# Side-chain changes in an antibody Fv modelled against a YcfA family protein

The target is a YcfA family protein from Cyanobacteriota.

Target sequence: MPRKIREFKAEIAREGFVYLPKRGKGSHERWQHPLIKKTLTISGKDGDDVPFYLEKQLTKLLIELQQLRENQE

Starting Fv, with heavy (H:) and light (L:) chains each numbered sequentially: VH: QVQLQQPGTELVKPGASVKLSCKASGYTFILNYMHWVKQRPGQGLEWIGHILPLTGNTNYNEKFKRMATLTVDKSSSTAYMQLSSLTSEDSAVYYCARRKLTGALKMDYWGQGTSVTVSS VL: EIQMTQTTSSLSASLGDRVTISCRASQDVSDDLNWYQQKPDGTVKLLIYYASNLESGVPSRFSGSGSGTDYSLTISNLEQEDIATYFCQQHRVDPVTFGGGTKLEIK

Predicted structure:
């Protein structure tokens, strides 16, 4: 029961990820949370299903983000 | 088994605030969005907003942003909604509803609702 | 925001009937549409997600159809337990919005 790429991008934007400007002709979009070095690489059209590995990457990055915030306390 | 437990009723005076609770069990609380929905008597449903307990990030319907505040207590797996400056227009049933962090965007489990009555 | 309209607020039908409940969006929602059932006691359940996908545990007599701005929920072979109010809900554009509901009664 996957969601669509457009829905995934809307969700990560709400969670604080920002789209990174392209530096070439690649078809992939790169997204990054300002507090995390790792990026999400999104390929495919807005109407495509989100692959499971991308959902897993998001979950791991959100957990990392929460851990960073707790350590700053 | 997924359960969302809400108190049945709250009586509140005009101008006061109320803090509604939604206690979750049967799933990983911090990895699921919690939504809140309003229903006035005999009327439809209005989305208030959601919170991701993992990050504390909220998203509000602009209509409710000035009177509703969403929070969580991770240690008790409980989501809260505070409603402030209540009027008779705020008398309604308030539902909490879960949405998974991943996959299809659906509110797949709902609490039984809390009936809030604002009366002088 | 996207307005969701369920023109029929109340509908009466007989046991065994086929019932269709309509939902119209003020703009294209591209199948980003769910259907919910609210029983008389207030209990809310998800029935259909992404316009036509049946939620696990929901009877197969429920089905969803439509596209663009026009969507429908169909209940075949109506049963007594289907007495409820039915809401459509779009998630294409924030804020999430619901239809006004269609109350289904058994004659």
């Amino acid at each position: 029961m996957p969601r669509k790429i457009r829905e995934f991008k809307a969700e990560i934007a709400r969670e604080g990820f920002v789209y990174l400007p392209k530096r070439g002709k690649g078809s992939h979009e790169r997204w990054q949370h300002p507090l995390i070095k790792k990026t999400l690489t999104i390929s495919g059209k807005d109407g495509d299903d989100v692959p499971f590995y991308l959902e897993k990457q998001l979950t791991k990055l959100l957990i990392e983000l929460q851990q960073l915030r707790e350590n700053q306390e | 088994q997924v359960q969302l437990q809400q108190p049945g009723t709250e009586l509140v005076k005009p101008g006061a605030s109320v803090k509604l609770s939604c206690k979750a069990s049967g799933y990983t609380f911090i990895l699921n969005y919690m939504h809140w929905v309003k229903q006035r008597p005999g009327q439809g449903l209005e989305w208030i907003g959601h919170i991701l307990p993992l990050t504390g990030n909220t998203n509000y319907n602009e209509k409710f942003k000035r009177m509703a505040t969403l929070t969580v207590d991770k240690s008790s797996s409980t989501a809260y909604m505070q409603l402030s400056s209540l009027t008779s227009e705020d008398s309604a049933v308030y539902y909490c509803a879960r949405r998974k962090l991943t996959g299809a965007l659906k509110m797949d489990y709902w609490g039984q609702g809390t009936s809030v009555t604002v009366s002088s | 925001e996207i307005q969701m309209t369920q023109t029929t607020s109340s509908l009466s039908a007989s046991l065994g009937d086929r019932v269709t409940i309509s939902c119209r969006a003020s703009q294209d929602v591209s199948d980003d549409l769910n259907w919910y059932q609210q029983k008389p006691d207030g209990t809310v359940k998800l029935l259909i997600y992404y316009a036509s996908n049946l939620e696990s545990g929901v009877p197969s007599r429920f089905s969803g159809s439509g596209s663009g701005t026009d969507y429908s929920l169909t209940i075949s072979n109506l049963e007594q337990e289907d007495i409820a109010t039915y809401f459509c809900q779009q998630h294409r554009v924030d804020p999430v919005t619901f239809g006004g509901g269609t109350k289904l009664e058994i004659k």

All structures and changes in binding described here are computed, and none is measured in the laboratory.

1. When introduced into the starting design, which serves as the first template, H:Tyr33→Arg has no appreciable effect on predicted binding. The tyrosine, in CDR-H1, hydrogen-bonds to Glu11 and Glu15 of the target (whose residues carry no prefix) and rests against Glu11. Arginine forms salt bridges with the same helical glutamates, while H:Leu31 gains contact with Thr59 and H:Leu101 shifts from Thr59 to Glu11. Charge pairing may simply replace what the tyrosine already supplies. The template is unchanged.

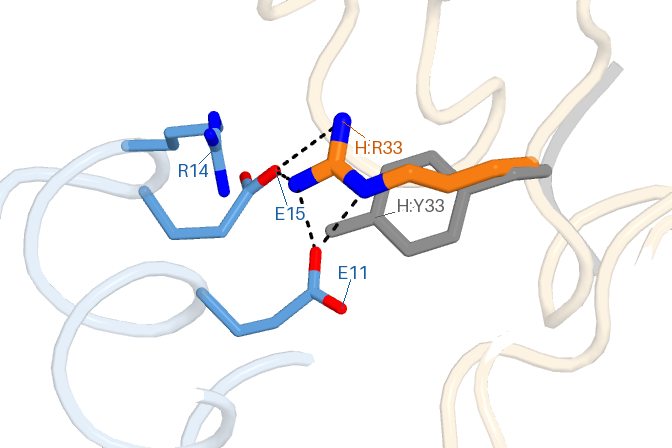
H:Tyr33→Arg beside Glu11, Arg14 and Glu15, with the old side chain in gray, the new one in orange and target residues in blue. Throughout, dashed lines are the polar contacts of just the one model drawn; a bond that most other predictions lack is treated as absent in the text.

2. The binder bearing H:Gly103→Leu/L:Arg92→His is predicted to underperform the template by a wide margin. In the template, the backbone of H:Gly103 in CDR-H3 hydrogen-bonds to Glu55, and L:Arg92 in CDR-L3 lies against Arg6 despite their like charges. The variant cannot be placed reliably on the target. A leucine could crowd a site where glycine lets the backbone approach closely, but the effects of the two changes cannot be separated. Neither is kept.

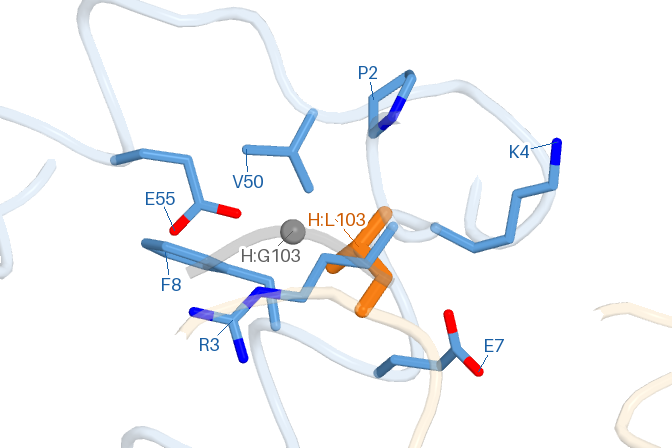
H:Gly103→Leu, laid onto the template's pose, among target residues including Arg3, Glu7, Phe8 and Glu55.

3. Predicted binding under H:Leu31→Trp is severely impaired. This CDR-H1 leucine only grazes Thr59 and Ile63 on a target helix, and with tryptophan no dependable binding mode emerges. A light contact evidently need not mean spare room, and the rigid indole ring may be too large for this edge of the interface. Leucine stays.

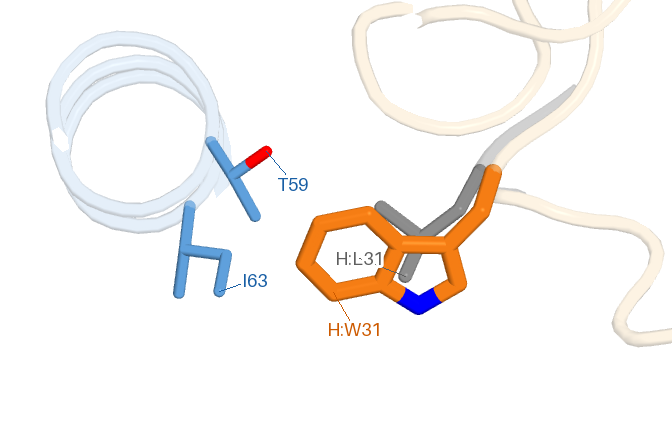
H:Leu31→Trp with Thr59 and Ile63.

4. Put simply, H:Leu105→Asp is expected to make the binder hold the target far less tightly. The CDR-H3 leucine lies against Glu7, whereas the aspartate variant has no well-defined position on the target. Charge repulsion is the likely cause, since the change brings a carboxylate toward a glutamate that already has L:Asp32 nearby. The change is discarded.

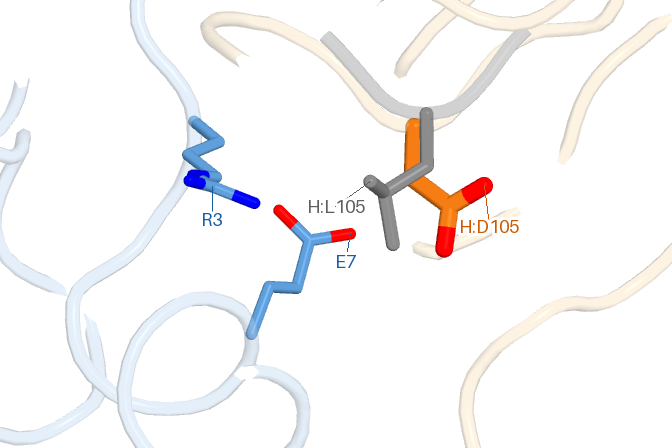
H:Leu105→Asp with Arg3 and Glu7.

5. The H:Asn57→Lys variant is a weaker predicted binder than the template. The asparagine, in CDR-H2, hydrogen-bonds to Glu15. Lysine offers a complementary charge, yet in the model it only lies alongside the glutamate, with neither a hydrogen bond nor a salt bridge. The position seems to suit a short polar group better than a long, flexible cation, and the template is retained.

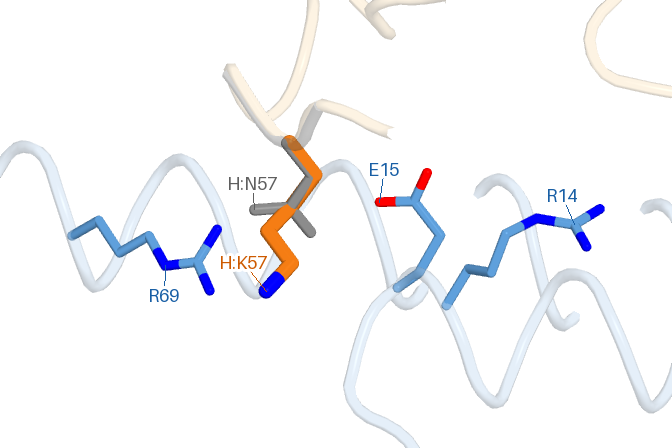
H:Asn57→Lys with Arg14, Glu15 and Arg69.

6. When introduced into the template, H:Asn59→Thr leaves predicted binding essentially unchanged. Both side chains at this CDR-H2 position sit against Arg14. The contact appears not to depend on the amide, so another small, neutral residue can supply it. With no gain, the change is not adopted.

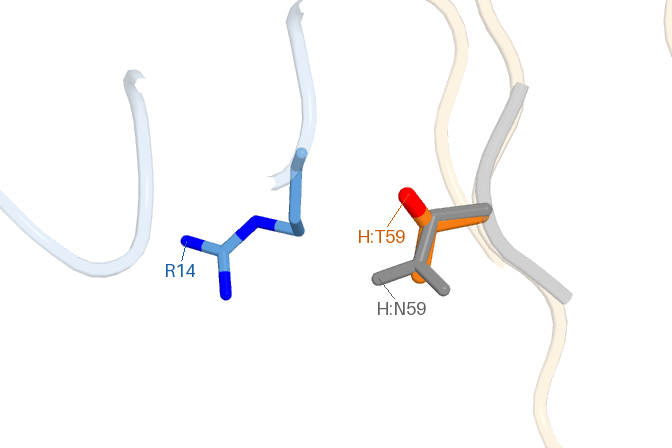
H:Asn59→Thr with Arg14.

7. The binder bearing H:Lys106→Arg/L:Arg92→Ser performs much like the template in the predictions. H:Lys106 in CDR-H3 only brushes Met1, and its replacement makes no persistent contact. Serine at L:92 gives up the packing against Arg6 but also removes a positive charge from beside it, and these effects may cancel. L:Arg92 thus looks dispensable, which points tentatively to H:Gly103→Leu as the problem in variant 2, although histidine itself is not tested alone. Neither change is carried forward.

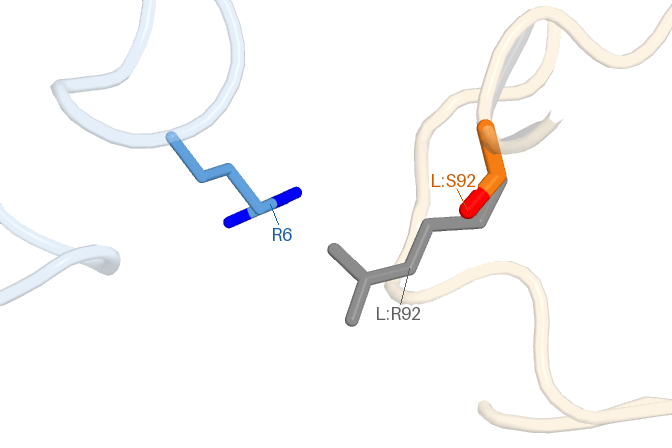
L:Arg92→Ser with Arg6.

8. Modelled binding under H:Thr55→Ser/H:Leu105→Asn is improved. Serine preserves the threonine's hydrogen bond from CDR-H2 to Glu15, and asparagine hydrogen-bonds to Glu7, which leucine could only lean against. Elsewhere, H:Leu31 gains contact with Ile63, H:Tyr33 loses its bond to Glu15, and H:Leu101 leaves Thr59. The comparison with variant 4 is instructive: asparagine and aspartate are nearly the same shape, but the neutral amide can donate a hydrogen bond to a glutamate that the carboxylate would repel. That bond is a plausible source of the gain, although neither change is tested separately. This variant becomes the template.

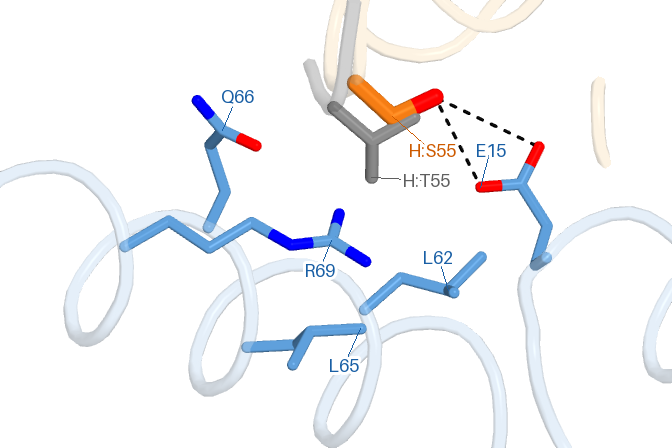
H:Thr55→Ser with Glu15, Leu62, Leu65, Gln66 and Arg69.

9. In short, H:Leu52→Tyr/H:Asn59→Gln is predicted to loosen the binder's hold greatly. Both positions are in CDR-H2, where H:Leu52 makes glancing contact with Glu15 and Leu62, and H:Asn59 rests on Arg14. No reliable complex is obtained for the variant. The tyrosine may be too bulky to fit where the target helices meet, but the earlier tolerance of threonine at H:59 does not clear the longer glutamine. Both changes are dropped.

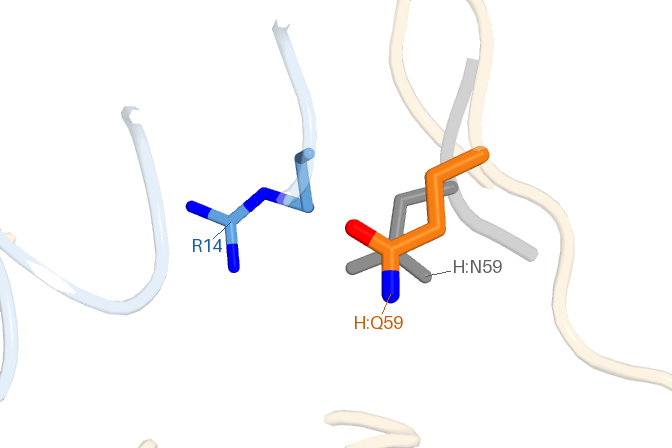
H:Asn59→Gln with Arg14.

10. The H:Leu54→Phe variant is a much weaker predicted binder than the template. The CDR-H2 leucine sits on a largely hydrophobic helical patch formed by Leu62, Ile63 and Gln66, and phenylalanine touches the same residues. The differences lie around it. H:Leu52 gains packing on Glu15 and H:Asn57 bonds to the backbone of Arg14, while H:Leu31 loses Ile63 and the framework residue H:Lys74 loses a salt bridge to Glu70. The larger ring may displace the binder along this helix, though the contacts only partly account for so large a decline. Leucine is retained.

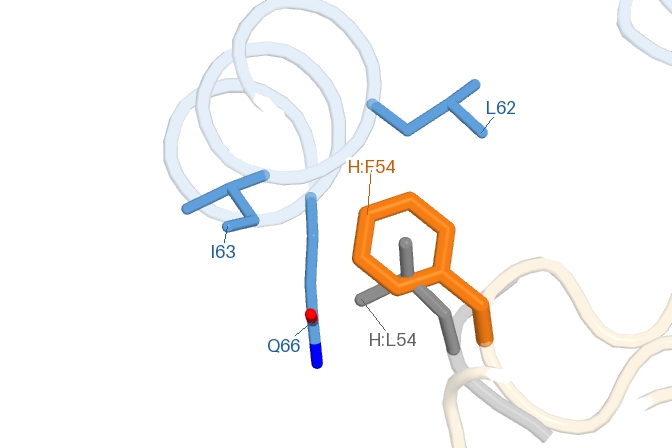
H:Leu54→Phe with Leu62, Ile63 and Gln66.

11. When introduced into the template, H:Asn57→Thr improves predicted binding. Threonine keeps the asparagine's hydrogen bond and packing with Glu15 and also lies against Arg14, although H:Leu31 loses contact with Ile63. Its hydroxyl can serve the glutamate while its compact, branched side chain adds surface contact. Together with the lysine of variant 5, this suggests that a well-placed hydrogen bond matters more here than opposite charge. The change joins H:Ser55 and H:Asn105 in the new template.

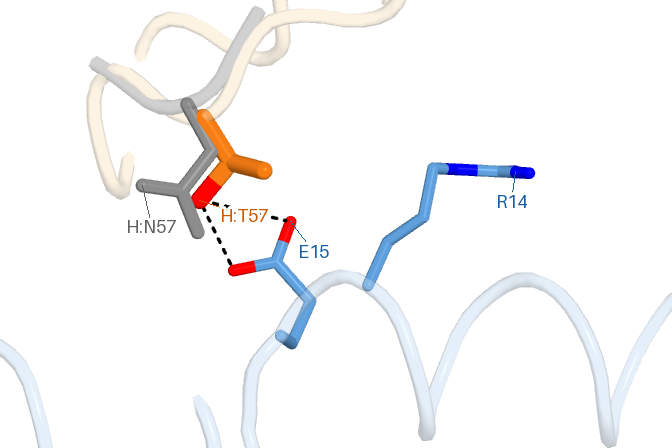
H:Asn57→Thr with Arg14 and Glu15.

12. The binder bearing H:Leu54→Tyr/L:Asn53→Glu falls far below the template in predicted binding. The changes replace the leucine that covers Leu62, Ile63 and Gln66 and a CDR-L2 asparagine that scarcely reaches Met1. The resulting complex is too uncertain for its contacts to be read. Since phenylalanine alone is poorly tolerated at H:54, the aromatic ring is a reasonable suspect, but the added light-chain charge may also contribute. The template stands.

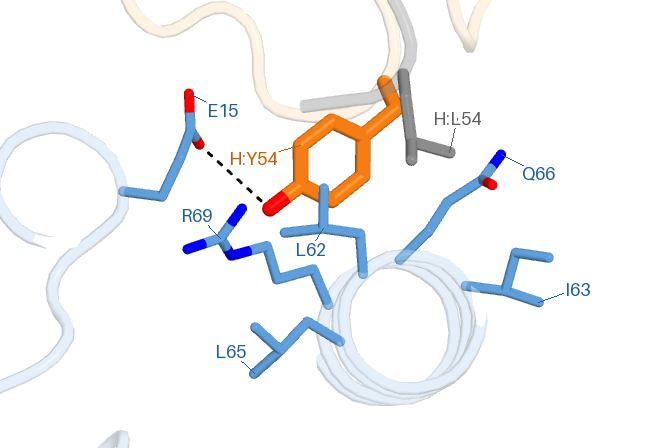
H:Leu54→Tyr among target residues including Glu15, Leu62, Ile63 and Gln66.

13. Computed binding under H:Leu101→Thr is sharply reduced. This CDR-H3 leucine hydrogen-bonds to Arg3 through its backbone and packs against Leu62 with its side chain. Threonine keeps the backbone bond but no longer reaches Leu62, and the nearby bond from H:Gly103 to Glu55 also disappears. The longer hydrophobic side chain probably helps to seat the loop against the helix. The change is not kept.

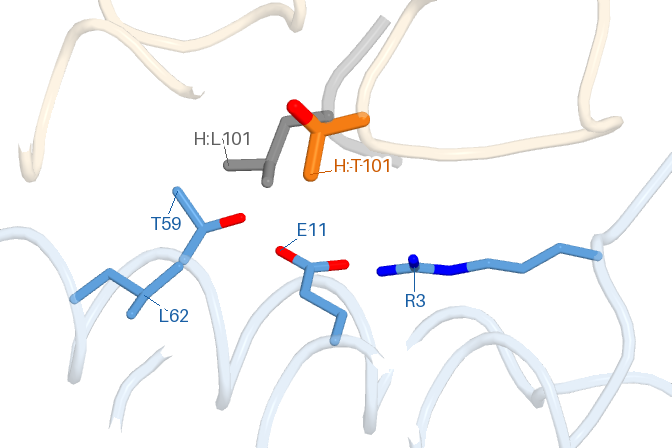
H:Leu101→Thr with Arg3, Glu11, Thr59 and Leu62.

14. Put simply, L:Tyr49→Leu is expected to leave the binder holding the target about as tightly as before. In the template this framework tyrosine has only marginal contact with Met1, whereas leucine packs against it. H:Leu31 gains Ile63, H:Leu101 gains Thr59 and H:Arg99 forms a salt bridge with Glu11, while L:Tyr50 loses its packing on Arg3. The added contacts bring no net benefit, suggesting that either side chain is adequate beside the target's N-terminus. Tyrosine remains in the template.

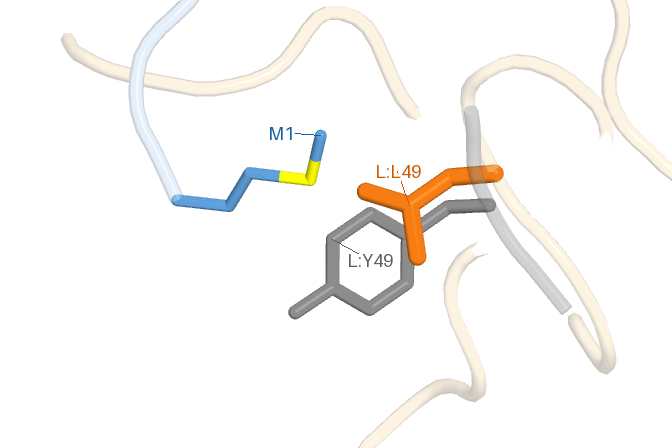
L:Tyr49→Leu with Met1.

15. The L:Tyr50→Leu variant is predicted to be a far weaker binder than the template. The CDR-L2 tyrosine lies against Arg3 and Lys4 in the N-terminal loop and hydrogen-bonds to Glu7. Leucine loses all of this and merely skims Pro2, and new contacts of H:Leu31 with Ile63 and H:Arg99 with Glu11 do not compensate. Tyrosine seems well suited because its ring offers a broad face to the long basic side chains while its hydroxyl reaches the glutamate. It is retained.

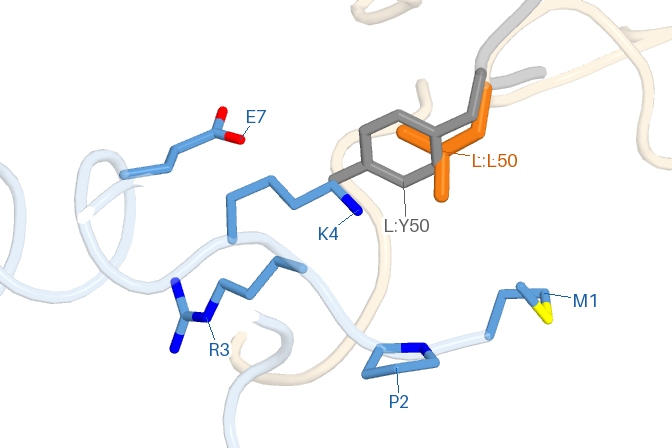
L:Tyr50→Leu with Met1, Pro2, Arg3, Lys4 and Glu7.

16. When introduced into the template, H:Tyr33→His strengthens predicted binding. By this stage the tyrosine hydrogen-bonds to Glu11 and packs against it, but no longer bonds to Glu15. Histidine keeps the hydrogen bond and loses the packing, so the contacts alone do not explain the gain. The smaller ring may present its donor to Glu11 with less crowding, an advantage that the long arginine of variant 1 would lack. This variant becomes the template.

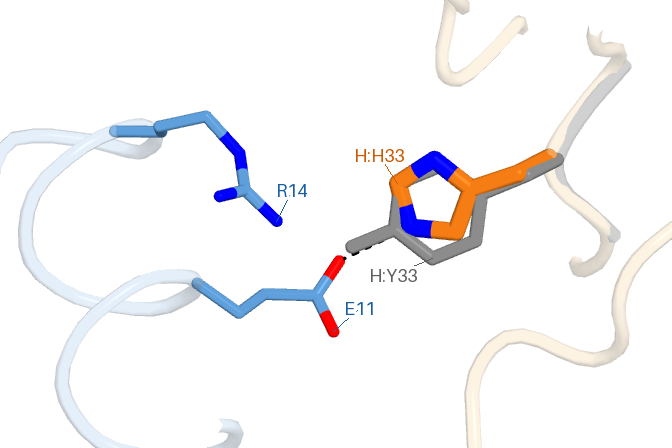
H:Tyr33→His with Glu11 and Arg14.

17. The binder bearing H:Thr102→Val is computed to perform like the template. The CDR-H3 threonine rests against Glu55, and the similarly shaped valine keeps that contact and adds Phe52. However, H:Leu101 loses its packing on Leu62 and H:Gly103 its bond to Glu55. The extra hydrophobic contact may be offset by these losses along the loop. The change is not adopted.

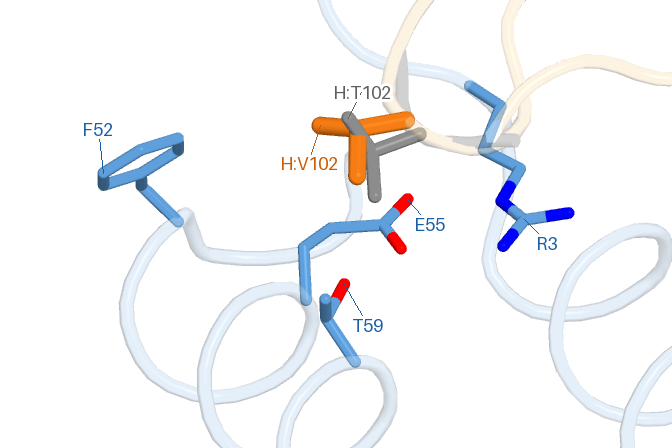
H:Thr102→Val with Arg3, Phe52, Glu55 and Thr59.

The best design overall is variant 16, which carries H:Tyr33→His/H:Thr55→Ser/H:Asn57→Thr/H:Leu105→Asn and the original light chain. Its predicted binding is far better than that of the starting design, and its interface is modelled with confidence.

Final sequence: VH: QVQLQQPGTELVKPGASVKLSCKASGYTFILNHMHWVKQRPGQGLEWIGHILPLSGTTNYNEKFKRMATLTVDKSSSTAYMQLSSLTSEDSAVYYCARRKLTGANKMDYWGQGTSVTVSS VL: EIQMTQTTSSLSASLGDRVTISCRASQDVSDDLNWYQQKPDGTVKLLIYYASNLESGVPSRFSGSGSGTDYSLTISNLEQEDIATYFCQQHRVDPVTFGGGTKLEIK

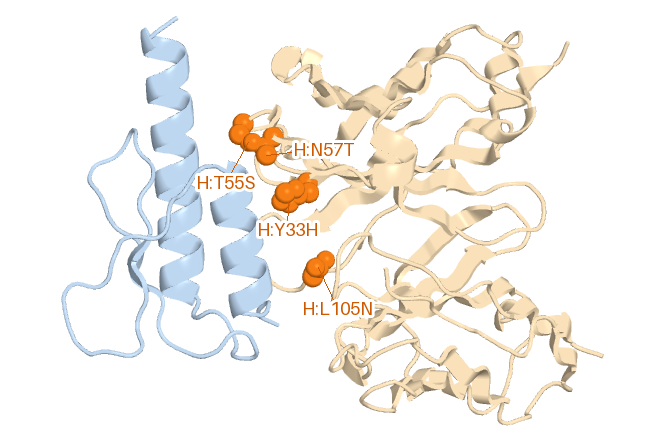
The final complex, with the target in pale blue, the binder in pale orange and the side chains that differ from the start as orange spheres.

For this target, the predictions favor compact, neutral hydrogen-bond donors along the helix that presents Glu7, Glu11 and Glu15. H:Asn105, L:Tyr50 and L:His91 engage Glu7, H:His33 engages Glu11, and H:Ser55 and H:Thr57 engage Glu15. Opposite charge is no shortcut, since arginine at H:33 brings no predicted gain and lysine at H:57 brings a loss.

The models also favor leucine at H:31, H:54 and H:101, facing the helix that carries Thr59, Leu62 and Ile63, and tyrosine at L:50 against the N-terminal loop. Glycine at H:103 is best left in place, although the evidence comes from a paired change. H:59, H:102, H:106, L:49 and L:92 each accept a substitution without predicted benefit. The changes to avoid are an acidic residue facing Glu7, large aromatic rings at H:31 or H:54 (and possibly H:52), a short polar residue at H:101, and loss of the tyrosine at L:50.